Sequence changes in a minibinder against ribonuclease P protein

The target is the ribonuclease P protein component from Gammaproteobacteria.

Target sequence: MLTPKNFSFVFDKAIPAVSNHITILARHNELETARLGITVPKKKVKNATDRNTIKRIIRESFRLRRHQLPNVDIIVIAKQGIGQLDNQEMVVQLEKLWRKLTNRCNQSAS

Starting binder sequence: DEEEEEEEEKEEMKRDFVEIMYNIADIAEDIIEEMKKAGDKEDDKKIAELARIAKQMRELANNPDKTDMEDFHDLMSRFGKAYMKFMQ

The two are predicted to dock like this:
């Protein structure tokens, strides 16, 4: 999991990927794996159980994709309306975002 | 056409940065609201810095044609430094 210092690291030179309900920021790290940080703002999702469910879905999607991701530190930020998505809609958005992020990270390396 | 595809990707990334500026400005304002509730006078300087960052992010997002990518990165860096100081 990312620490506050790791969050600052990503913000400093982020590569973005955005959907209607999810923002992803990423930055190449010096590790052999991707790492994940998640922010689900209380103002966007007021119910704590819903925030925990959203975090769980994001973590599982990341876990399944992790081996295909570049070596980046990742911040996932939930946006307005995410609490209205069913689980499958959220997974579909996440999968598109992982692909967009990977393409952008690979283009920045070339 | 490879050149046309590259230019479309740059424009999409710029639109994504515009949206991120609004998103992070909202986060900064949420942090300001929490600091004001705490009522610590030592936070006044931190509140002012976050408010300036949020305002500048919205201004850049509102004027994307006059903004280059380095301007977005500079504001992101300033927010990141502030975030680290406030979340420790």
């Amino acid at each position: 999991m990312l620490t506050p210092k790791n969050f600052s690291f990503v913000f400093d030179k982020a590569i973005p990927a955005v959907s209607n309900h999810i923002t992803i920021l990423a930055r190449h790290n010096e590790l052999e794996t991707a790492r994940l940080g998640i922010t689900v703002p209380k103002k966007k999702v007021k119910n704590a159980t819903d925030r925990n469910t959203i975090k769980r879905i994001i973590r599982e999607s990341f876990r399944l994709r992790r081996h295909q991701l570049p070596n980046v530190d990742i911040i996932v930020i939930a946006k307005q309306g995410i609490g209205q998505l069913d689980n499958q809609e959220m997974v579909v958005q996440l999968e598109k975002l992982w692909r967009k992020l990977t393409n952008r990270c690979n283009q920045s390396a070339s | 056409d490879e050149e046309e595809e590259e230019e479309e990707e740059k424009e999409e990334m710029k639109r994504d940065f515009v949206e991120i500026m609004y998103n992070i400005a909202d986060i900064a304002e949420d942090i300001i609201e929490e600091m004001k509730k705490a009522g610590d006078k030592e936070d006044d300087k931190k509140i002012a810095e976050l408010a300036r960052i949020a305002k500048q992010m919205r201004e850049l997002a509102n004027n994307p044609d006059k903004t280059d990518m380095e301007d977005f990165h500079d504001l992101m860096s300033r927010f990141g430094k502030a975030y680290m100081k406030f979340m420790q």

All structures and outcomes here are computed predictions, with nothing measured in a laboratory.

Step 1. The binder change Glu9Lys/Asp30Arg is predicted to weaken binding, so the starting design remains the current lead. In helix 1, Glu9 and Asp30 form salt bridges with target Arg104 and Lys43, respectively. The variant cannot be placed reliably, but repulsion from these positive partners is a plausible cause.

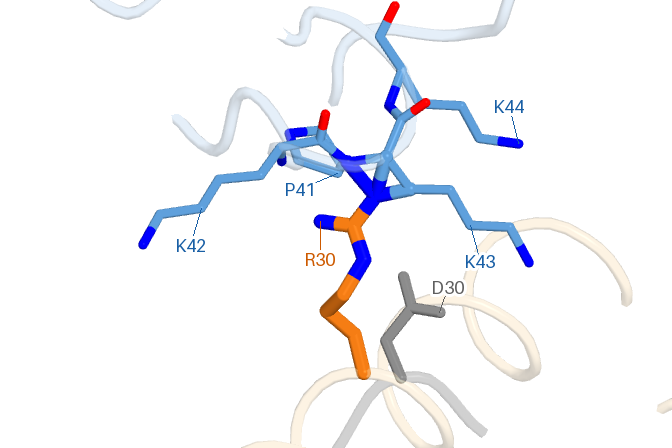
Asp30Arg near target Lys42, Lys43 and Lys44, with the old side chain gray, the new one orange and target residues blue. Dashes in these pictures mark polar contacts in a single prediction; the text follows the consensus of the predictions, so the two can differ.

Step 2. Glu12Arg leaves computed binding about level and is not kept. This helix 1 position loses its salt bridge to target Lys100 and brings a positive charge near target Arg104. New contacts elsewhere, including a bridge from binder Glu34 to target Lys42, may compensate.

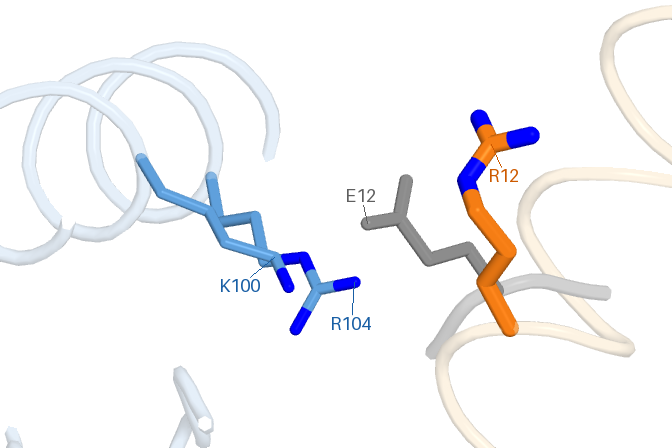
Glu12Arg beside target Lys100 and Arg104.

Step 3. Glu19Ser/Met84Ala is favored by the calculation and becomes the current lead. In helix 1, Glu19 rests on target Val18 and pairs with target Lys79, whereas serine only hydrogen-bonds to that lysine. In helix 3, the smaller Ala84 meets target Pro4 instead of Lys5 and Ser8. Either change could account for the gain.

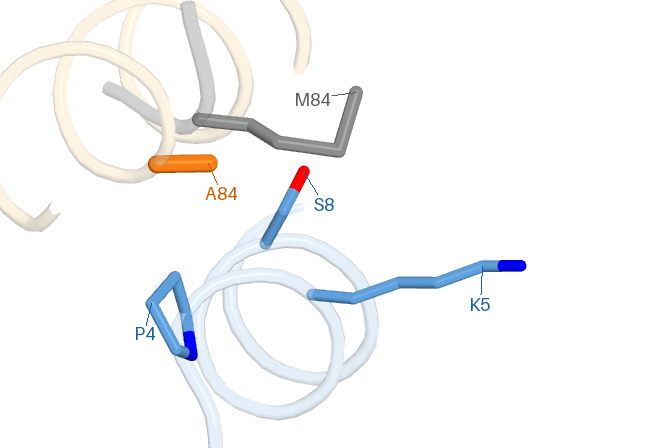
Met84Ala with target Pro4, Lys5 and Ser8.

Step 4. Phe17Leu/Ala84Val scores about the same as the current lead and is set aside. Leu17 in helix 1 only grazes target Pro16, against which the phenylalanine ring lies, while Val84 reaches target Ser8 as well as Pro4. A loss at one site may offset a gain at the other.

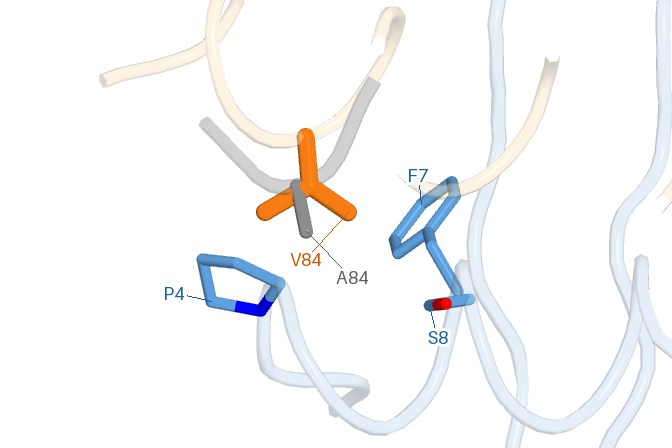
Ala84Val with target Pro4, Phe7 and Ser8.

Step 5. With Met13Leu/Glu33Arg, computed binding goes up, and both helix 1 changes are carried forward. Leu13 contacts target Pro16 and Arg104, where methionine in the preceding lead reaches only Arg104. Glu33 has no steady partner, and its replacement sits near the like-charged target Lys43. Added nonpolar packing seems the likelier benefit, although this step does not separate the two.

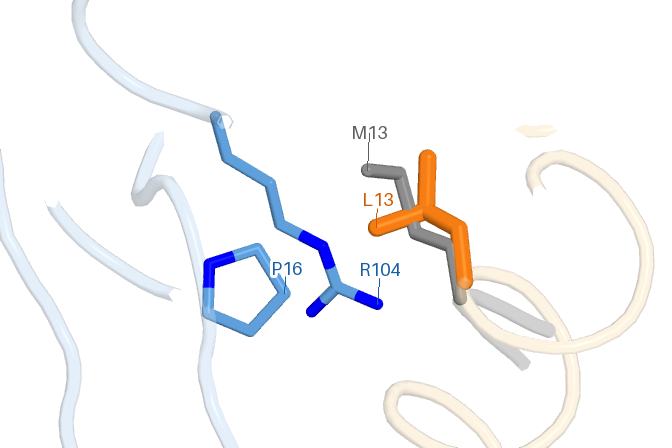
Met13Leu beside target Pro16 and Arg104.

Step 6. Ile27Tyr makes no clear difference to predicted binding and is not adopted. Isoleucine, in helix 1, brushes target Ile77, while the longer tyrosine lies against target Thr39. The binder gains some contacts elsewhere but loses the one between its Leu13 and target Arg104, perhaps an even trade.

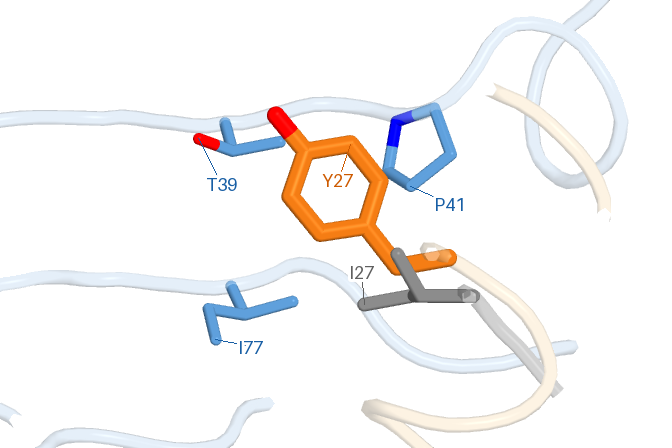
Ile27Tyr among target Thr39, Pro41 and Ile77.

Step 7. Leu13Tyr/Ile27Arg is predicted to destabilize the complex severely and is dropped. No reliable arrangement emerges, so the new contacts are unknown. Tyrosine may be too bulky for leucine's place against target Pro16 and Arg104, or arginine may be unsuited to the nonpolar surface at target Ile77.

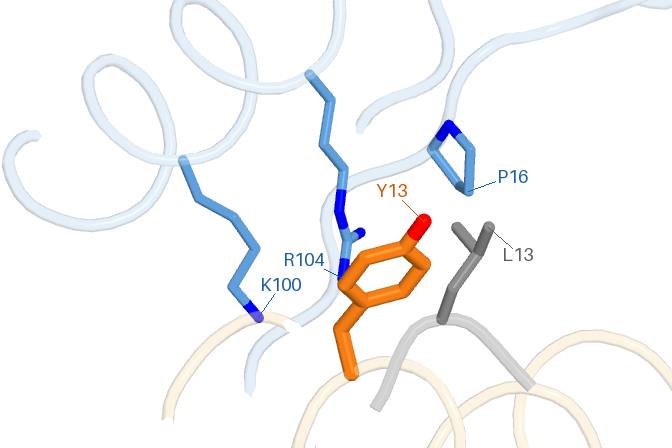
Leu13Tyr, laid onto the earlier design's pose, with target Pro16, Lys100 and Arg104.

Step 8. Leu13Ala/Arg33Phe is far inferior by the score, and the current lead stands. Alanine loses target Pro16 and scarcely reaches Arg104. Phe33 removes the like charge near target Lys43 but finds no steady partner. Lost packing at binder position 13 is a plausible cause, though a cost from phenylalanine cannot be excluded.

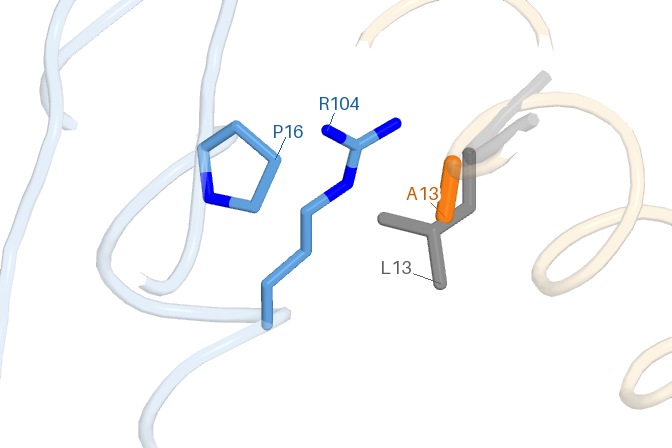
Leu13Ala beside target Pro16 and Arg104.

Step 9. With Asp26Trp, computed binding goes down sharply, and the change is discarded. The helix 1 aspartate forms a salt bridge with target Lys44, whereas tryptophan lies against target Lys43 and Lys44 without balancing either charge. A large aromatic surface appears to be a poor substitute for an acid here.

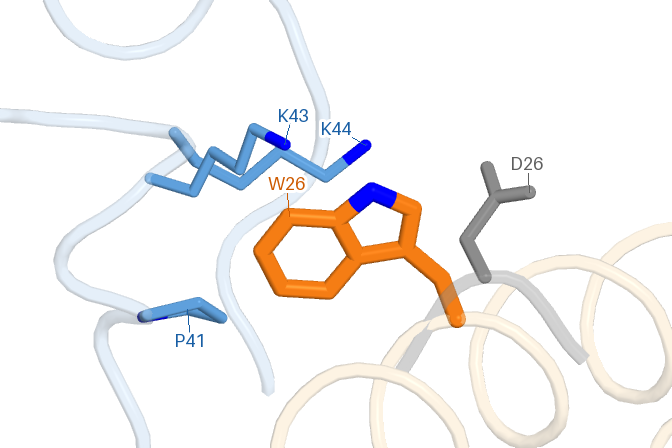
Asp26Trp with target Pro41, Lys43 and Lys44.

Step 10. Asn23Leu is predicted to strengthen binding and joins the current lead. This helix 1 residue exchanges a hydrogen bond to target Thr23 for packing against target Thr23, Ile77 and Lys79, whose carbon-rich portions probably suit leucine. Binder Tyr83 also gains contact with target Phe11 and a hydrogen bond to target Thr39. The improvement comes even though binder Ser19 and Asp26 lose their polar links to target Lys79 and Lys44.

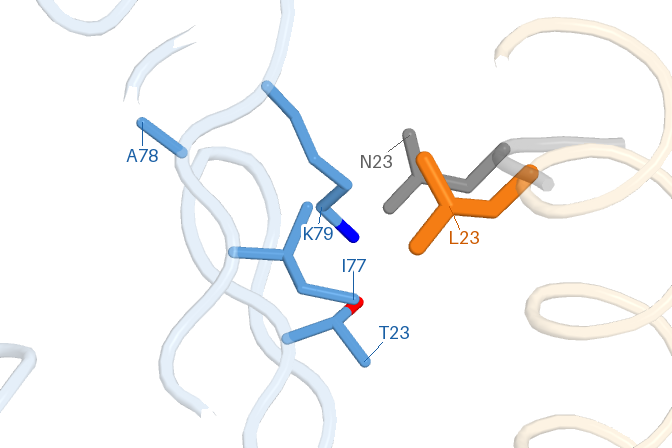
Asn23Leu among target Thr23, Ile77, Ala78 and Lys79.

Step 11. Tyr83Phe is roughly neutral in the calculation, and tyrosine stays. In helix 3, Tyr83 touches target Phe7 and Phe11 and hydrogen-bonds to target Thr39, while phenylalanine holds no steady contact. Binder Ala84 now meets both target rings, which may explain why the loss costs so little.

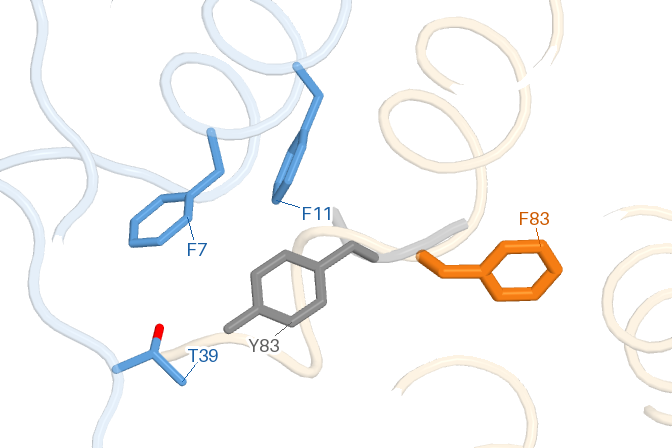
Tyr83Phe with target Phe7, Phe11 and Thr39.

Step 12. The calculation strongly disfavors Met76Pro, which is not kept. Methionine rests against target Phe11, a ring that proline hardly reaches, and binder Met87 also loses target Pro4. Proline lacks the backbone hydrogen needed for helical bonding, so distortion of helix 3 may compound the lost packing.

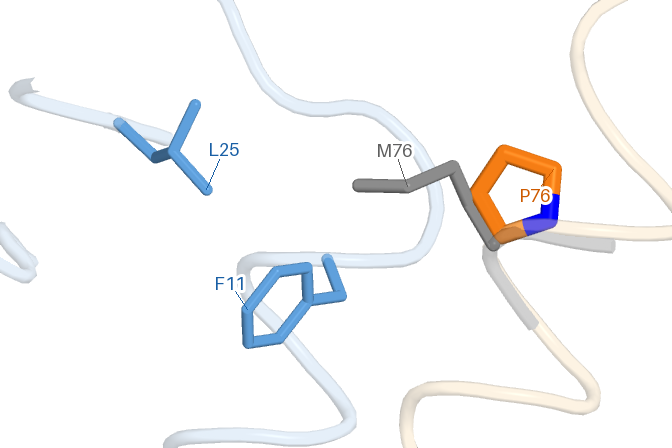
Met76Pro near target Phe11 and Leu25.

Step 13. Asp30Ser/Ser77Tyr is inferior by the score and is left behind. Ser30 gives up the aspartate's light contact with target Lys43 and Lys44. In helix 3, Tyr77 leans on target Asp12 without the hydrogen bond that serine makes. Both changes appear to reduce polar complementarity, and their shares are unresolved.

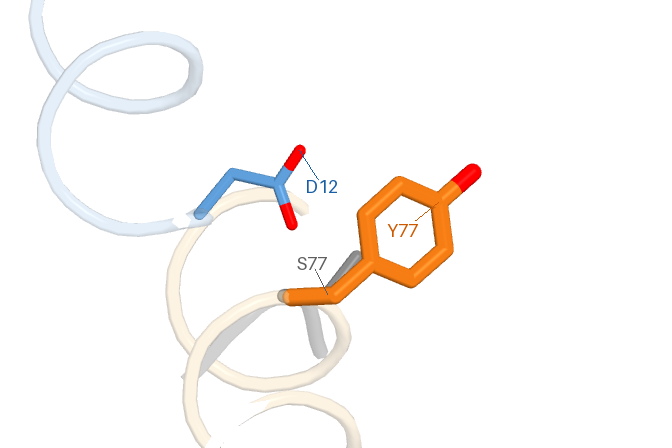
Ser77Tyr beside target Asp12.

Step 14. Lys37Arg leaves predicted binding essentially unchanged, so lysine remains. This helix 1 lysine lies near the like-charged target Lys43. Arginine has no steady target contact and preserves the positive charge, which may be why little happens.

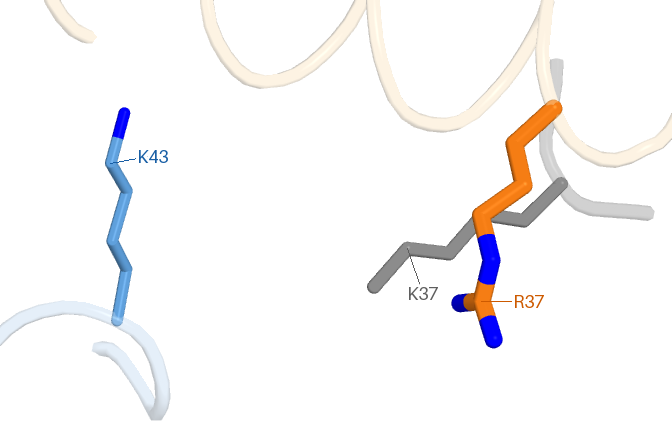
Lys37Arg near target Lys43.

Step 15. Asp16Ser/Ala84Ser is predicted to weaken binding greatly and is rejected. In the current lead, Asp16 of helix 1 touches target Val18 and bridges to target Lys100 and Arg104, while Ala84 meets target Pro4. The variant has no dependable modelled position. Losing the salt bridges is a likely cause, but the more polar Ser84 may contribute.

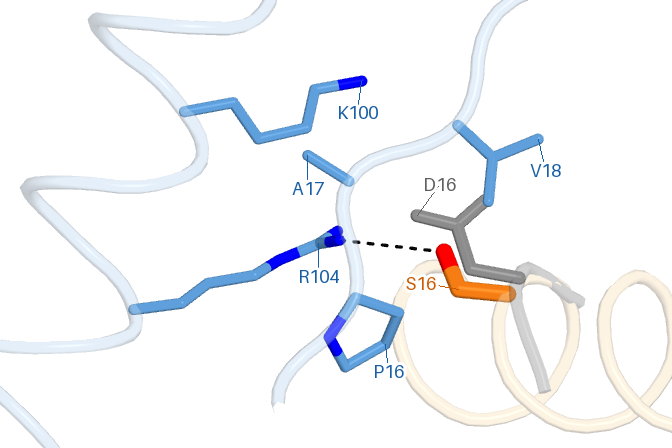
Asp16Ser with target Pro16, Val18, Lys100 and Arg104.

Step 16. Computed binding goes down with Lys37Glu/Phe79His, and neither change is retained. Glu37 removes a like charge near target Lys43 but makes only glancing contact with it. In helix 3, His79 lies against target Phe11 as phenylalanine does. The contacts do not explain the decline, although the more polar histidine may be a poorer partner for that ring.

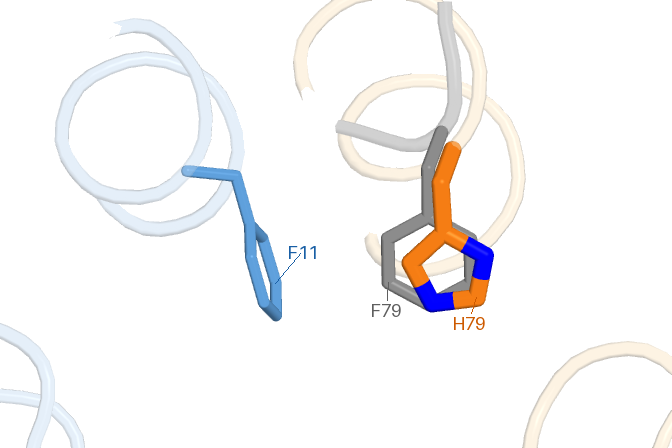
Phe79His beside target Phe11.

Step 17. Arg33Glu is predicted to stabilize the complex and is adopted. Restoring the original glutamate replaces a like-charge approach to target Lys43 with a salt bridge, the probable source of the gain. This also suggests that Leu13 drove the improvement in step 5, though the surrounding sequence differs.

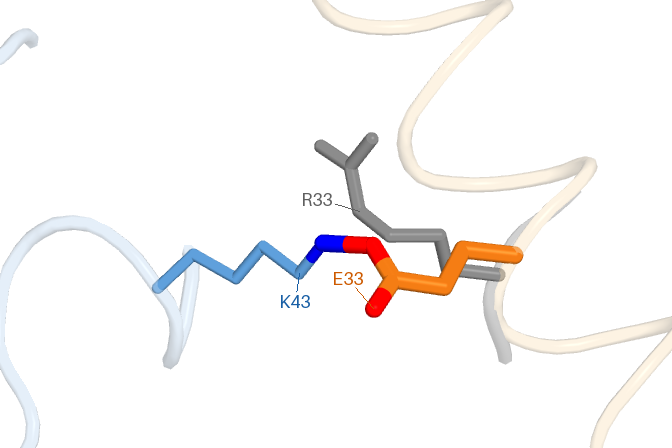
Arg33Glu beside target Lys43.

The best design is the product of step 17 and carries Met13Leu/Glu19Ser/Asn23Leu/Met84Ala. It is far superior to the start by the score, and its interface is predicted with confidence.

Final binder sequence: DEEEEEEEEKEELKRDFVSIMYLIADIAEDIIEEMKKAGDKEDDKKIAELARIAKQMRELANNPDKTDMEDFHDLMSRFGKAYAKFMQ

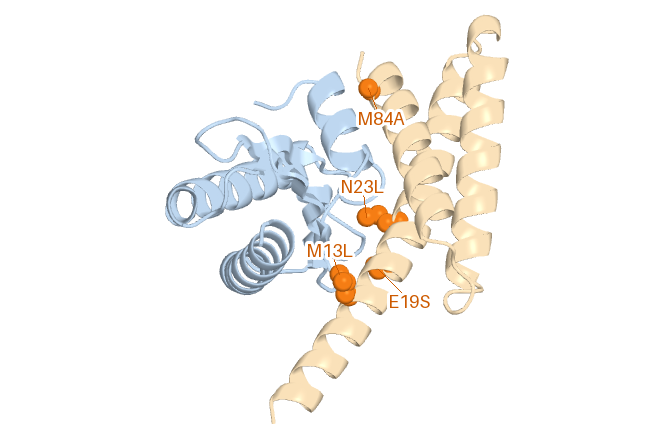
The final complex, with the target pale blue, the binder pale orange and side chains that differ from the start as orange spheres.

Along binder helix 1, the predictions favor acids facing the target's positive patches: Asp16 at target Lys100 and Arg104, and Asp26, Asp30 and Glu33 at target Lys43 and Lys44. Single changes support positions 26 and 33, whereas the evidence for 16 and 30 comes from paired changes. Not every acid is needed, since binder position 12 tolerates arginine. The same helix is best served by medium-sized nonpolar residues at position 23, against target Thr23, Ile77 and Lys79, and probably at position 13, against target Pro16.

On helix 3, the favored design covers target Phe11 with Met76, Phe79 and Tyr83, although phenylalanine is tolerated at 83, and its Ser77 hydrogen-bonds to target Asp12. Small residues at binder positions 19 and 84 are favored as a pair. The calculations argue against proline at 76, tryptophan at 26 and arginine at 33. Less directly, they caution against reversing the charges at 9 and 30 together, removing the acid at 16, or making residue 13 much smaller or larger than leucine.